A tryptophan at the end of a helix was the most distinctive residue of the binding site on the target, a bacterial DUF86 domain-containing protein. The rest of the site was mostly helical and mixed charged with nonpolar side chains. The binder was a nanobody (VHH). All structures and effects on binding described here were computed predictions, not laboratory measurements.

Target sequence: MTQRTVLHFLEDILKATDAIYGFVLHMNYEAFANDEKTIRAVEREFEIIGEAVKKIPDSFTEKYPDIPWRSVAGMKDRLTHHYWETEADILWKTIKESVPQLKAIIKKMIENESMEKR

Starting nanobody: QVQLQESGGGLVQPGGSLRLSCTASESIDDFIIMGWYRQISGKERELVARIRSIGGRTDYSDSVKGRFTITRDNTKNTVYLQMNSLKRGDTAVYYCNAIDVGLFGRRVIWGQGTQVTVSS

Residues are numbered sequentially along each chain, not by an antibody scheme. In the starting model, binder R52 in CDR2 and D100 in CDR3 formed salt bridges with target D89 and K93, respectively. Binder I32 in CDR1 and I54 in CDR2 lay beside these pairs, while other CDR3 residues reached target P68, S71, W84, I90 and S98. Each candidate introduced a mutation into the best design so far and was ranked against it.

## Candidate 1: R52K

R52K in CDR2 ranked far worse than the starting design. The arginine had formed a salt bridge with target D89, and with lysine the binder could not be placed reliably. Positive charge alone was apparently insufficient, perhaps because lysine lacks the reach and the broad hydrogen-bonding group of arginine.

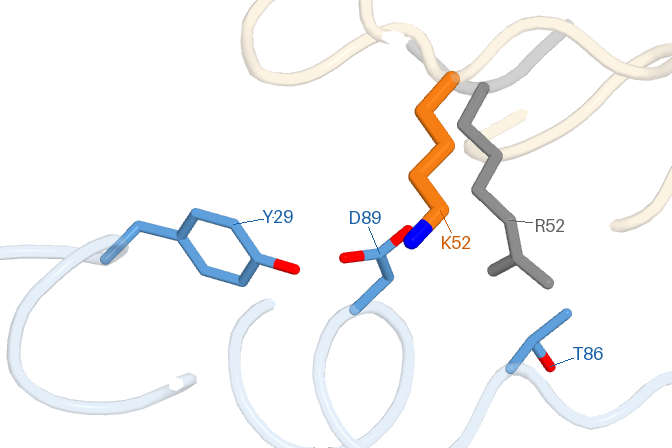
R52K, with the old side chain in gray, the new one in orange, and target Y29, T86 and D89 in blue. Each close-up shows one of several predicted models, with close polar atoms joined by dashes; some don't hold up in repeat predictions, and the text doesn't count them.

## Candidate 2: F104M

With F104M in CDR3, the design ranked worse. The phenylalanine had rested against target P68 while its backbone hydrogen-bonded to target S71. The methionine variant had an uncertain pose, so any advantage of a rigid ring over a flexible chain remained an inference.

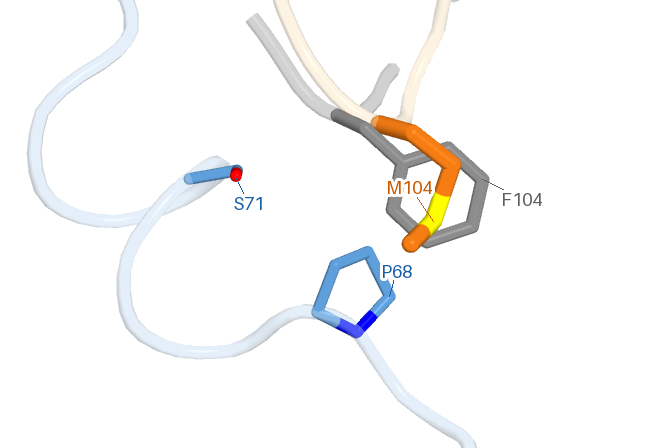
F104M beside target P68 and S71.

## Candidate 3: D100L

The CDR3 mutation D100L ranked far worse. It removed the salt bridge to target K93, and no dependable pose emerged. Leucine resembles aspartate in shape but cannot pair with a lysine's charge, which probably accounted for the decline.

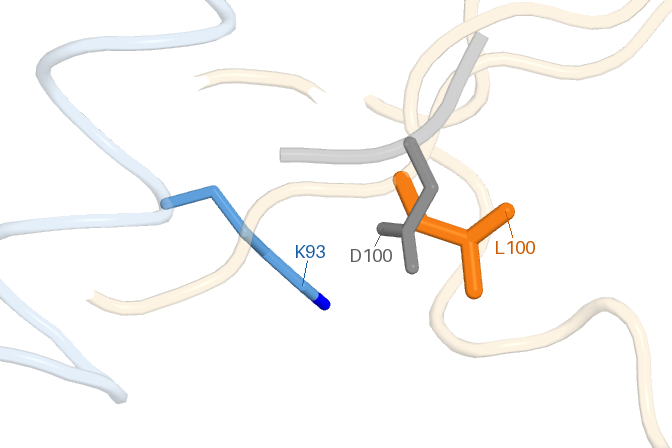
D100L and target K93.

## Candidate 4: I32W

I32W in CDR1 gave a far worse ranking. The isoleucine had nestled against target D89, I90 and K93, whereas the tryptophan variant had no well-defined placement. The much larger ring may have crowded the neighbouring salt bridges.

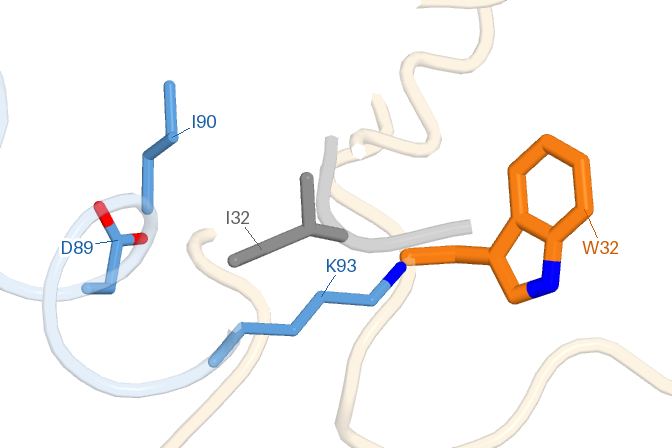
I32W with target D89, I90 and K93.

## Candidate 5: I54V

The candidate carrying I54V in CDR2 ranked far worse. Isoleucine had contacted target Y29 and D89, and the complex became uncertain with valine. Since valine is only one carbon smaller, the result suggested a need for a close fit here.

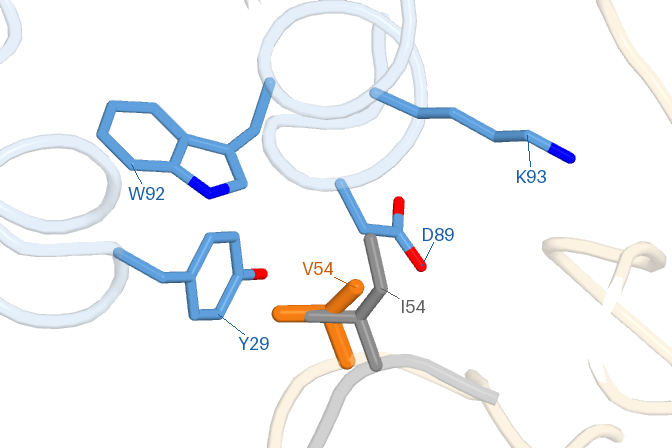
I54V near target Y29, D89, W92 and K93.

## Candidate 6: R52Q

R52Q ranked far worse than the starting design, which was still the best so far. Neutral glutamine could not reproduce the salt bridge to target D89, and its model gave no trustworthy pose. Together with R52K, this implied that both the charge and the shape of arginine mattered.

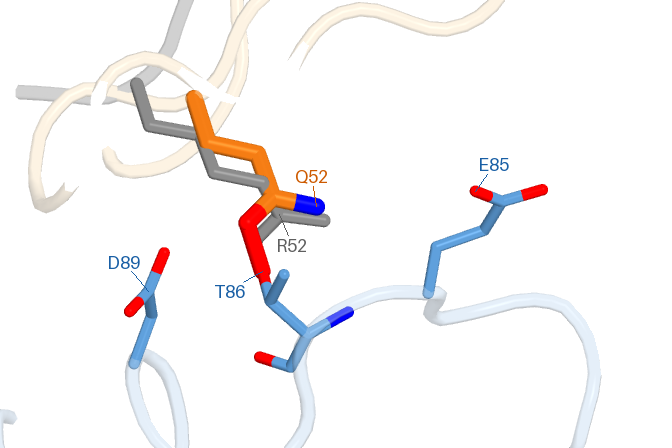
R52Q alongside target E85, T86 and D89.

## Candidate 7: G102N

G102N in CDR3 ranked better and was carried forward. The glycine had only grazed target S98, whereas the asparagine's backbone hydrogen-bonded to target R78. Its neighbours also gained contacts, binder V101 with target R78 and binder L103 with target M75 and T94. Because the new bond came from the backbone, replacing the flexible glycine may have helped by settling the loop into a better-fitting shape.

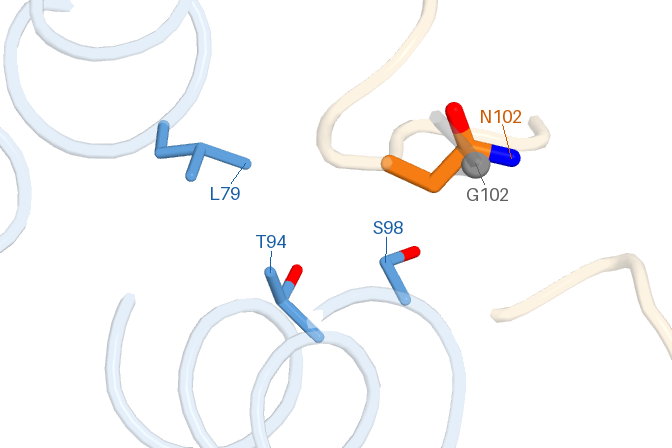
G102N with target L79, T94 and S98.

## Candidate 8: V101P

Made on the G102N design, V101P in CDR3 ranked far worse. The valine had sat among target R78, W84 and I90, and proline left the binder's position unresolved. Proline restricts the backbone and removes its amide hydrogen, either of which could have distorted the loop.

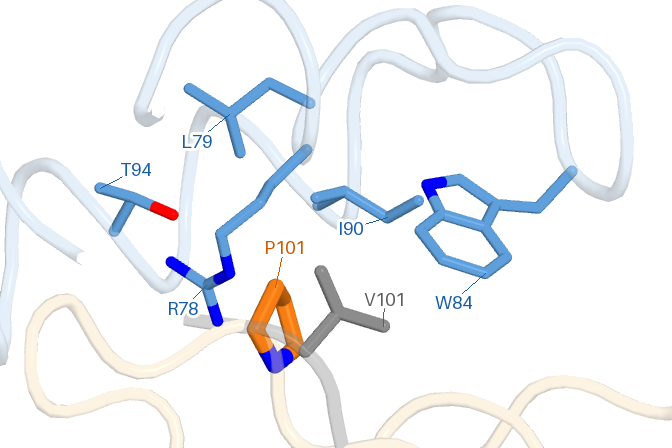
V101P amid target R78, L79, W84, I90 and T94.

## Candidate 9: I54V

I54V, this time in the presence of G102N, ranked far worse. Here the isoleucine had touched target K93 as well as Y29 and D89, and valine again yielded no reliable complex. The change in CDR3 had evidently not made the shorter side chain acceptable in CDR2.

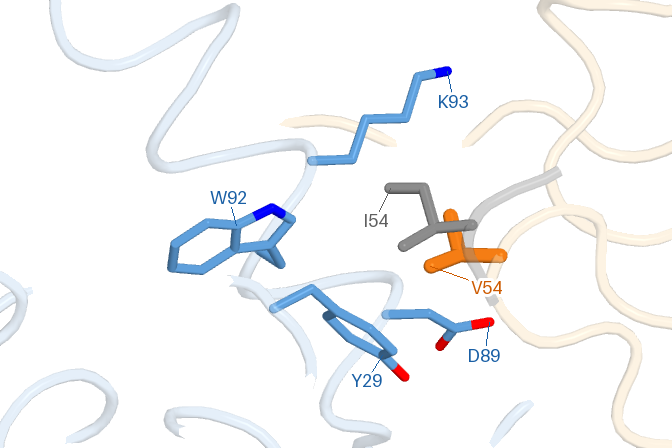
I54V shown with target Y29, D89, W92 and K93.

## Candidate 10: D30S

With D30S in CDR1, the design ranked better, and the mutation was retained alongside G102N. The aspartate had been close to target E97, another negative charge. Serine removed that pairing, and its backbone hydrogen-bonded to target K93. Relief of repulsion and the new bond plausibly outweighed the loss of the backbone bond from binder F104 to target S71.

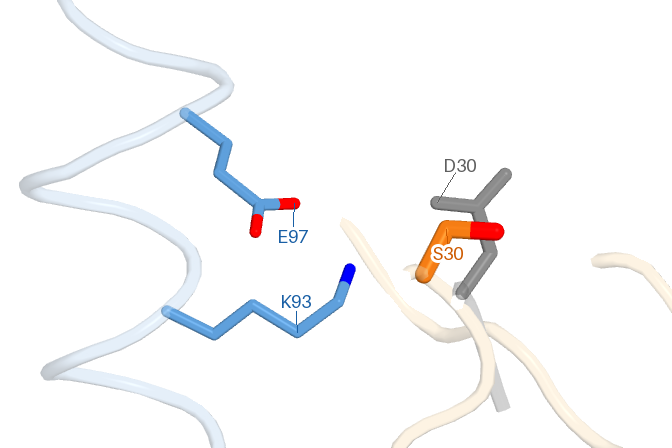
D30S near target K93 and E97.

## Candidate 11: I54L

I54L ranked far worse than the best design so far. Leucine kept the contacts with target Y29 and D89 but not K93. Binder R57 also lost a hydrogen bond to target T86, although binder F104 regained its backbone bond to target S71. Taken with the valine results, this suggested that both the length and the branching of isoleucine suited the site.

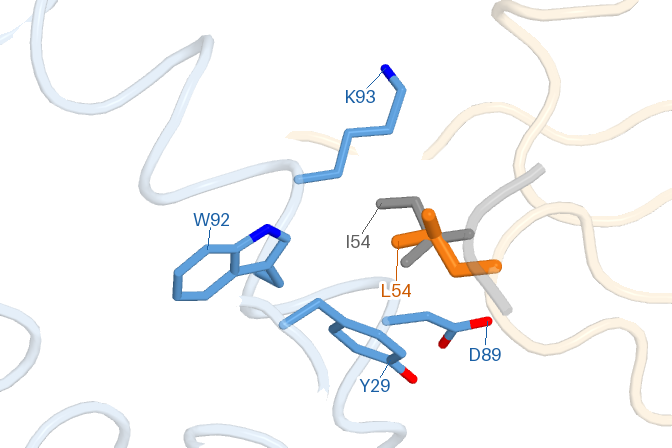
I54L beside target Y29, D89, W92 and K93.

## Candidate 12: R106T

The CDR3 mutation R106T ranked better and joined D30S and G102N. The arginine had made only marginal contact with target R78 and W84, whereas threonine hydrogen-bonded to R78 and lay against W84. Binder R52 gained a hydrogen bond to target T86, and binder V101 exchanged its contact with target R78 for one with L79. A small, neutral hydroxyl side chain was probably a better neighbour for the target's arginine than another positive charge.

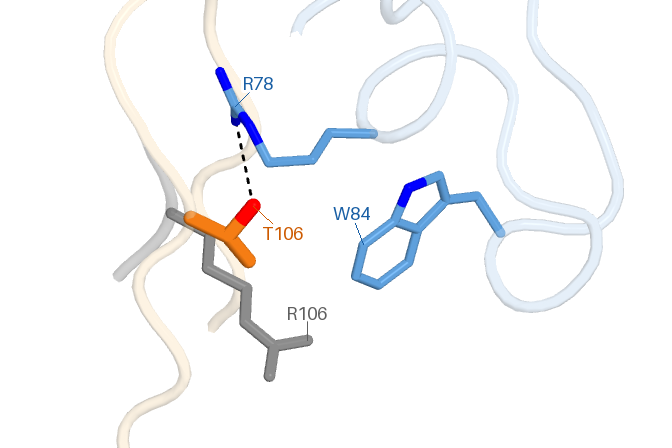
R106T with target R78 and W84.

## Candidate 13: N102I

N102I produced a far worse ranking. The backbone bond to target R78 gave way to a glancing contact with S98, and the binder shifted. Binder V101 and L103 picked up contacts with target K93 and Q101, respectively, but binder R52 lost its hydrogen bonds to target W84 and T86. Isoleucine branches close to the backbone and may have disfavored the loop shape adopted with asparagine.

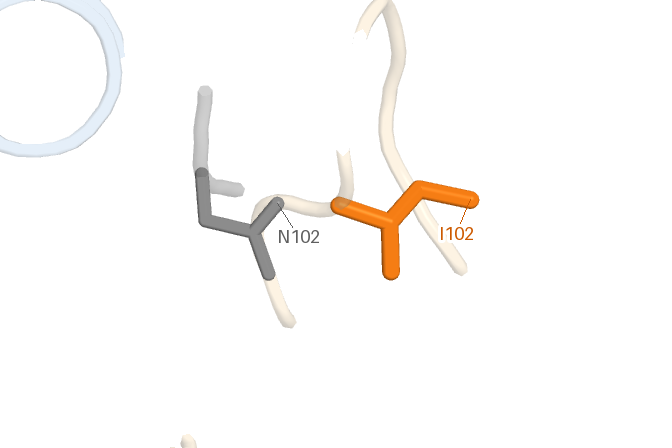
N102I, with the old binder overlaid on the new pose and no target residue near enough to draw.

## Candidate 14: D29P

The candidate with D29P in CDR1 ranked far worse. Aspartate and proline each merely brushed target K93, so the local contacts did not explain the result. Binder R52 lost its hydrogen bonds to target T86, possibly an indirect effect of stiffening CDR1.

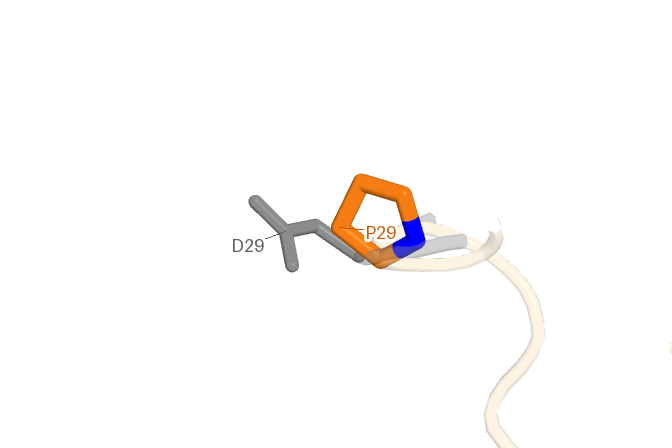
D29P, with no target residue close enough to appear.

## Candidate 15: I99L

I99L in CDR3 ranked far worse. Both isomers contacted target W84, but with leucine the hydrogen bonds from binder R52 to target T86 and from binder T106 to target R78 disappeared. Binder D59 was no longer close to the like-charged target E85, which apparently did not compensate. The altered branching may have changed how the binder sat around the tryptophan.

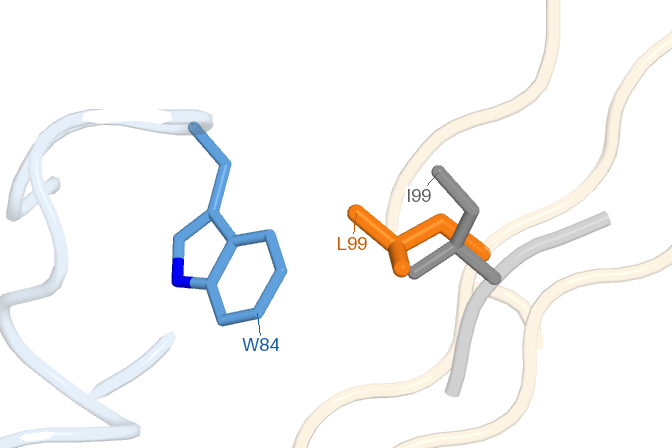
I99L next to target W84.

## Candidate 16: R50K

R50K in CDR2 left the design ranking far worse. Lysine preserved the salt bridge to target E85 and added a hydrogen bond to the backbone of target W84. New contacts also formed with target T86 and Y29, and binder D59 was no longer near target E85. However, binder R52 lost its bonds to the target backbone at W84 and T86, which may have mattered more than these gains.

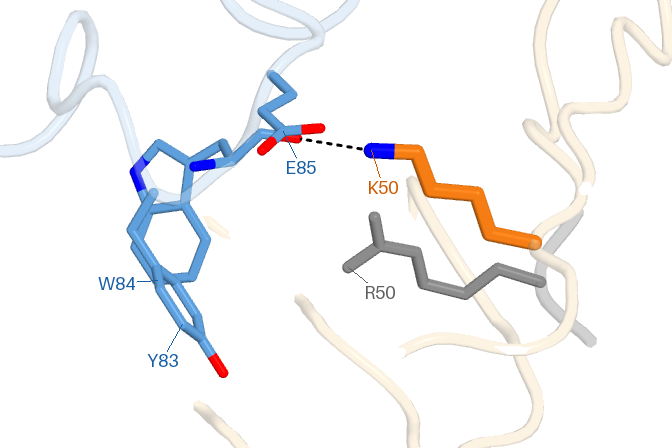
R50K with target Y83, W84 and E85.

## Candidate 17: F104H

F104H ranked far worse. In the best design so far, the phenylalanine occupied a largely nonpolar patch formed by target P68, V72, S98, Q101, L102 and I105. Histidine retained only P68 and made a backbone bond to target S71. Nearby contacts rearranged, with binder V101 replacing S30 as a backbone partner of target K93. The smaller, more polar ring seemed poorly matched to the patch.

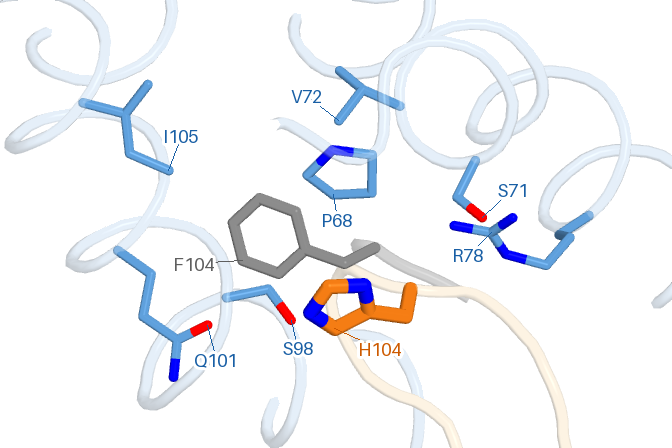
F104H among target P68, S71, V72, R78, S98, Q101 and I105.

## Candidate 18: N102D

With N102D, the ranking was far worse. Aspartate kept the backbone bond to target R78, but binder R52 lost its hydrogen bonds to target T86. The local contact offered no explanation. As the two side chains are nearly the same shape, the added negative charge was a plausible cause.

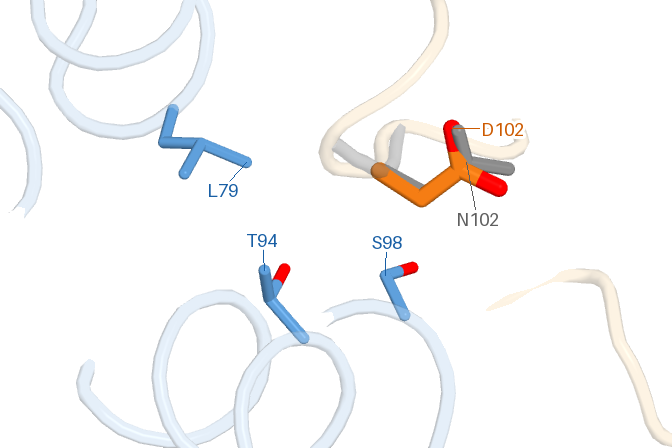
N102D near target L79, T94 and S98.

## Candidate 19: F104S

F104S ranked worse and was not kept. Serine gave up the ring's nonpolar contacts, leaving a backbone bond to target S71. Binder V101 again replaced S30 at target K93, and binder R52 lost its bonds to target T86. Methionine, histidine and serine had all fallen short, suggesting a preference for a large nonpolar ring, although the contacts did not show why serine cost less than histidine.

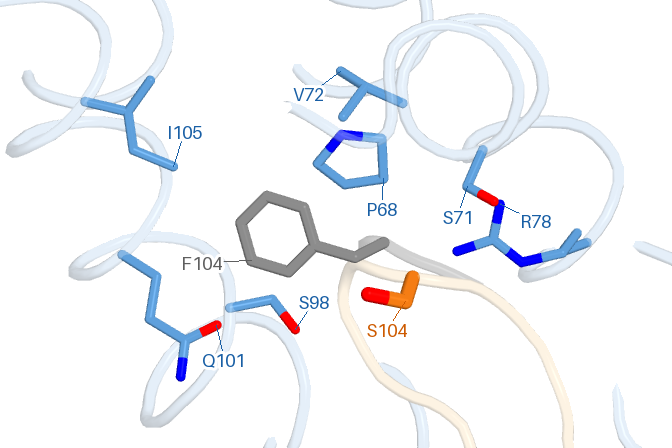
F104S with target P68, S71, V72, R78, S98, Q101 and I105.

## The final design

The best design overall was D30S+G102N+R106T. It ranked far better than the starting nanobody, and its interface was predicted with confidence.

Final sequence: QVQLQESGGGLVQPGGSLRLSCTASESIDSFIIMGWYRQISGKERELVARIRSIGGRTDYSDSVKGRFTITRDNTKNTVYLQMNSLKRGDTAVYYCNAIDVNLFGTRVIWGQGTQVTVSS

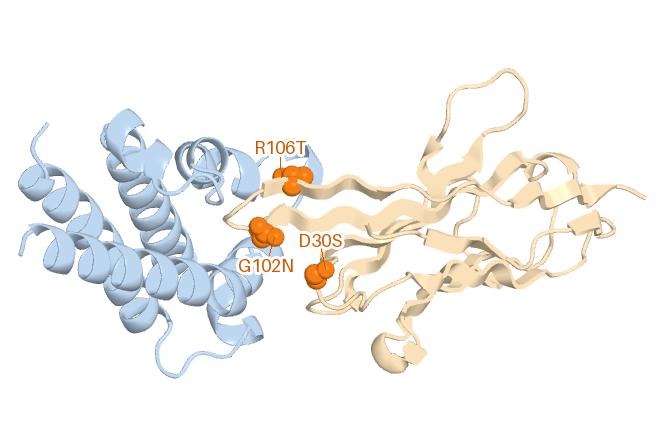
The whole final complex, with the target in pale blue, the binder in pale orange and the side chains of D30S+G102N+R106T as orange spheres.

## What the target wants from a binder

The predictions favored specific charge pairs: binder R52 with target D89, binder D100 with target K93, and binder R50 with target E85. Lysine substituted for neither arginine. Binder R52 also hydrogen-bonded to target W84 and T86, and several poorly ranked candidates lost some of these bonds even when the mutation lay elsewhere.

The favored nonpolar side chains had closely matched shapes. Binder I32 and I54 lay against target D89 and K93, while binder I99 and V101 met target W84. Binder L103, which was never varied, shared the helical patch around target V72 and L102 with F104, where phenylalanine outranked every alternative tried.

The gains came from small, neutral, polar residues in the binder: serine at 30 in place of an acid near target E97, asparagine at 102 where the backbone met target R78, and threonine at 106 beside target R78 and W84. The predictions argued against like charges at binder positions 30 and 106, proline at 29 or 101, a bulky ring at 32, and isoleucine or aspartate at 102. They also disfavored seemingly conservative replacements of the isoleucines at 54 and 99.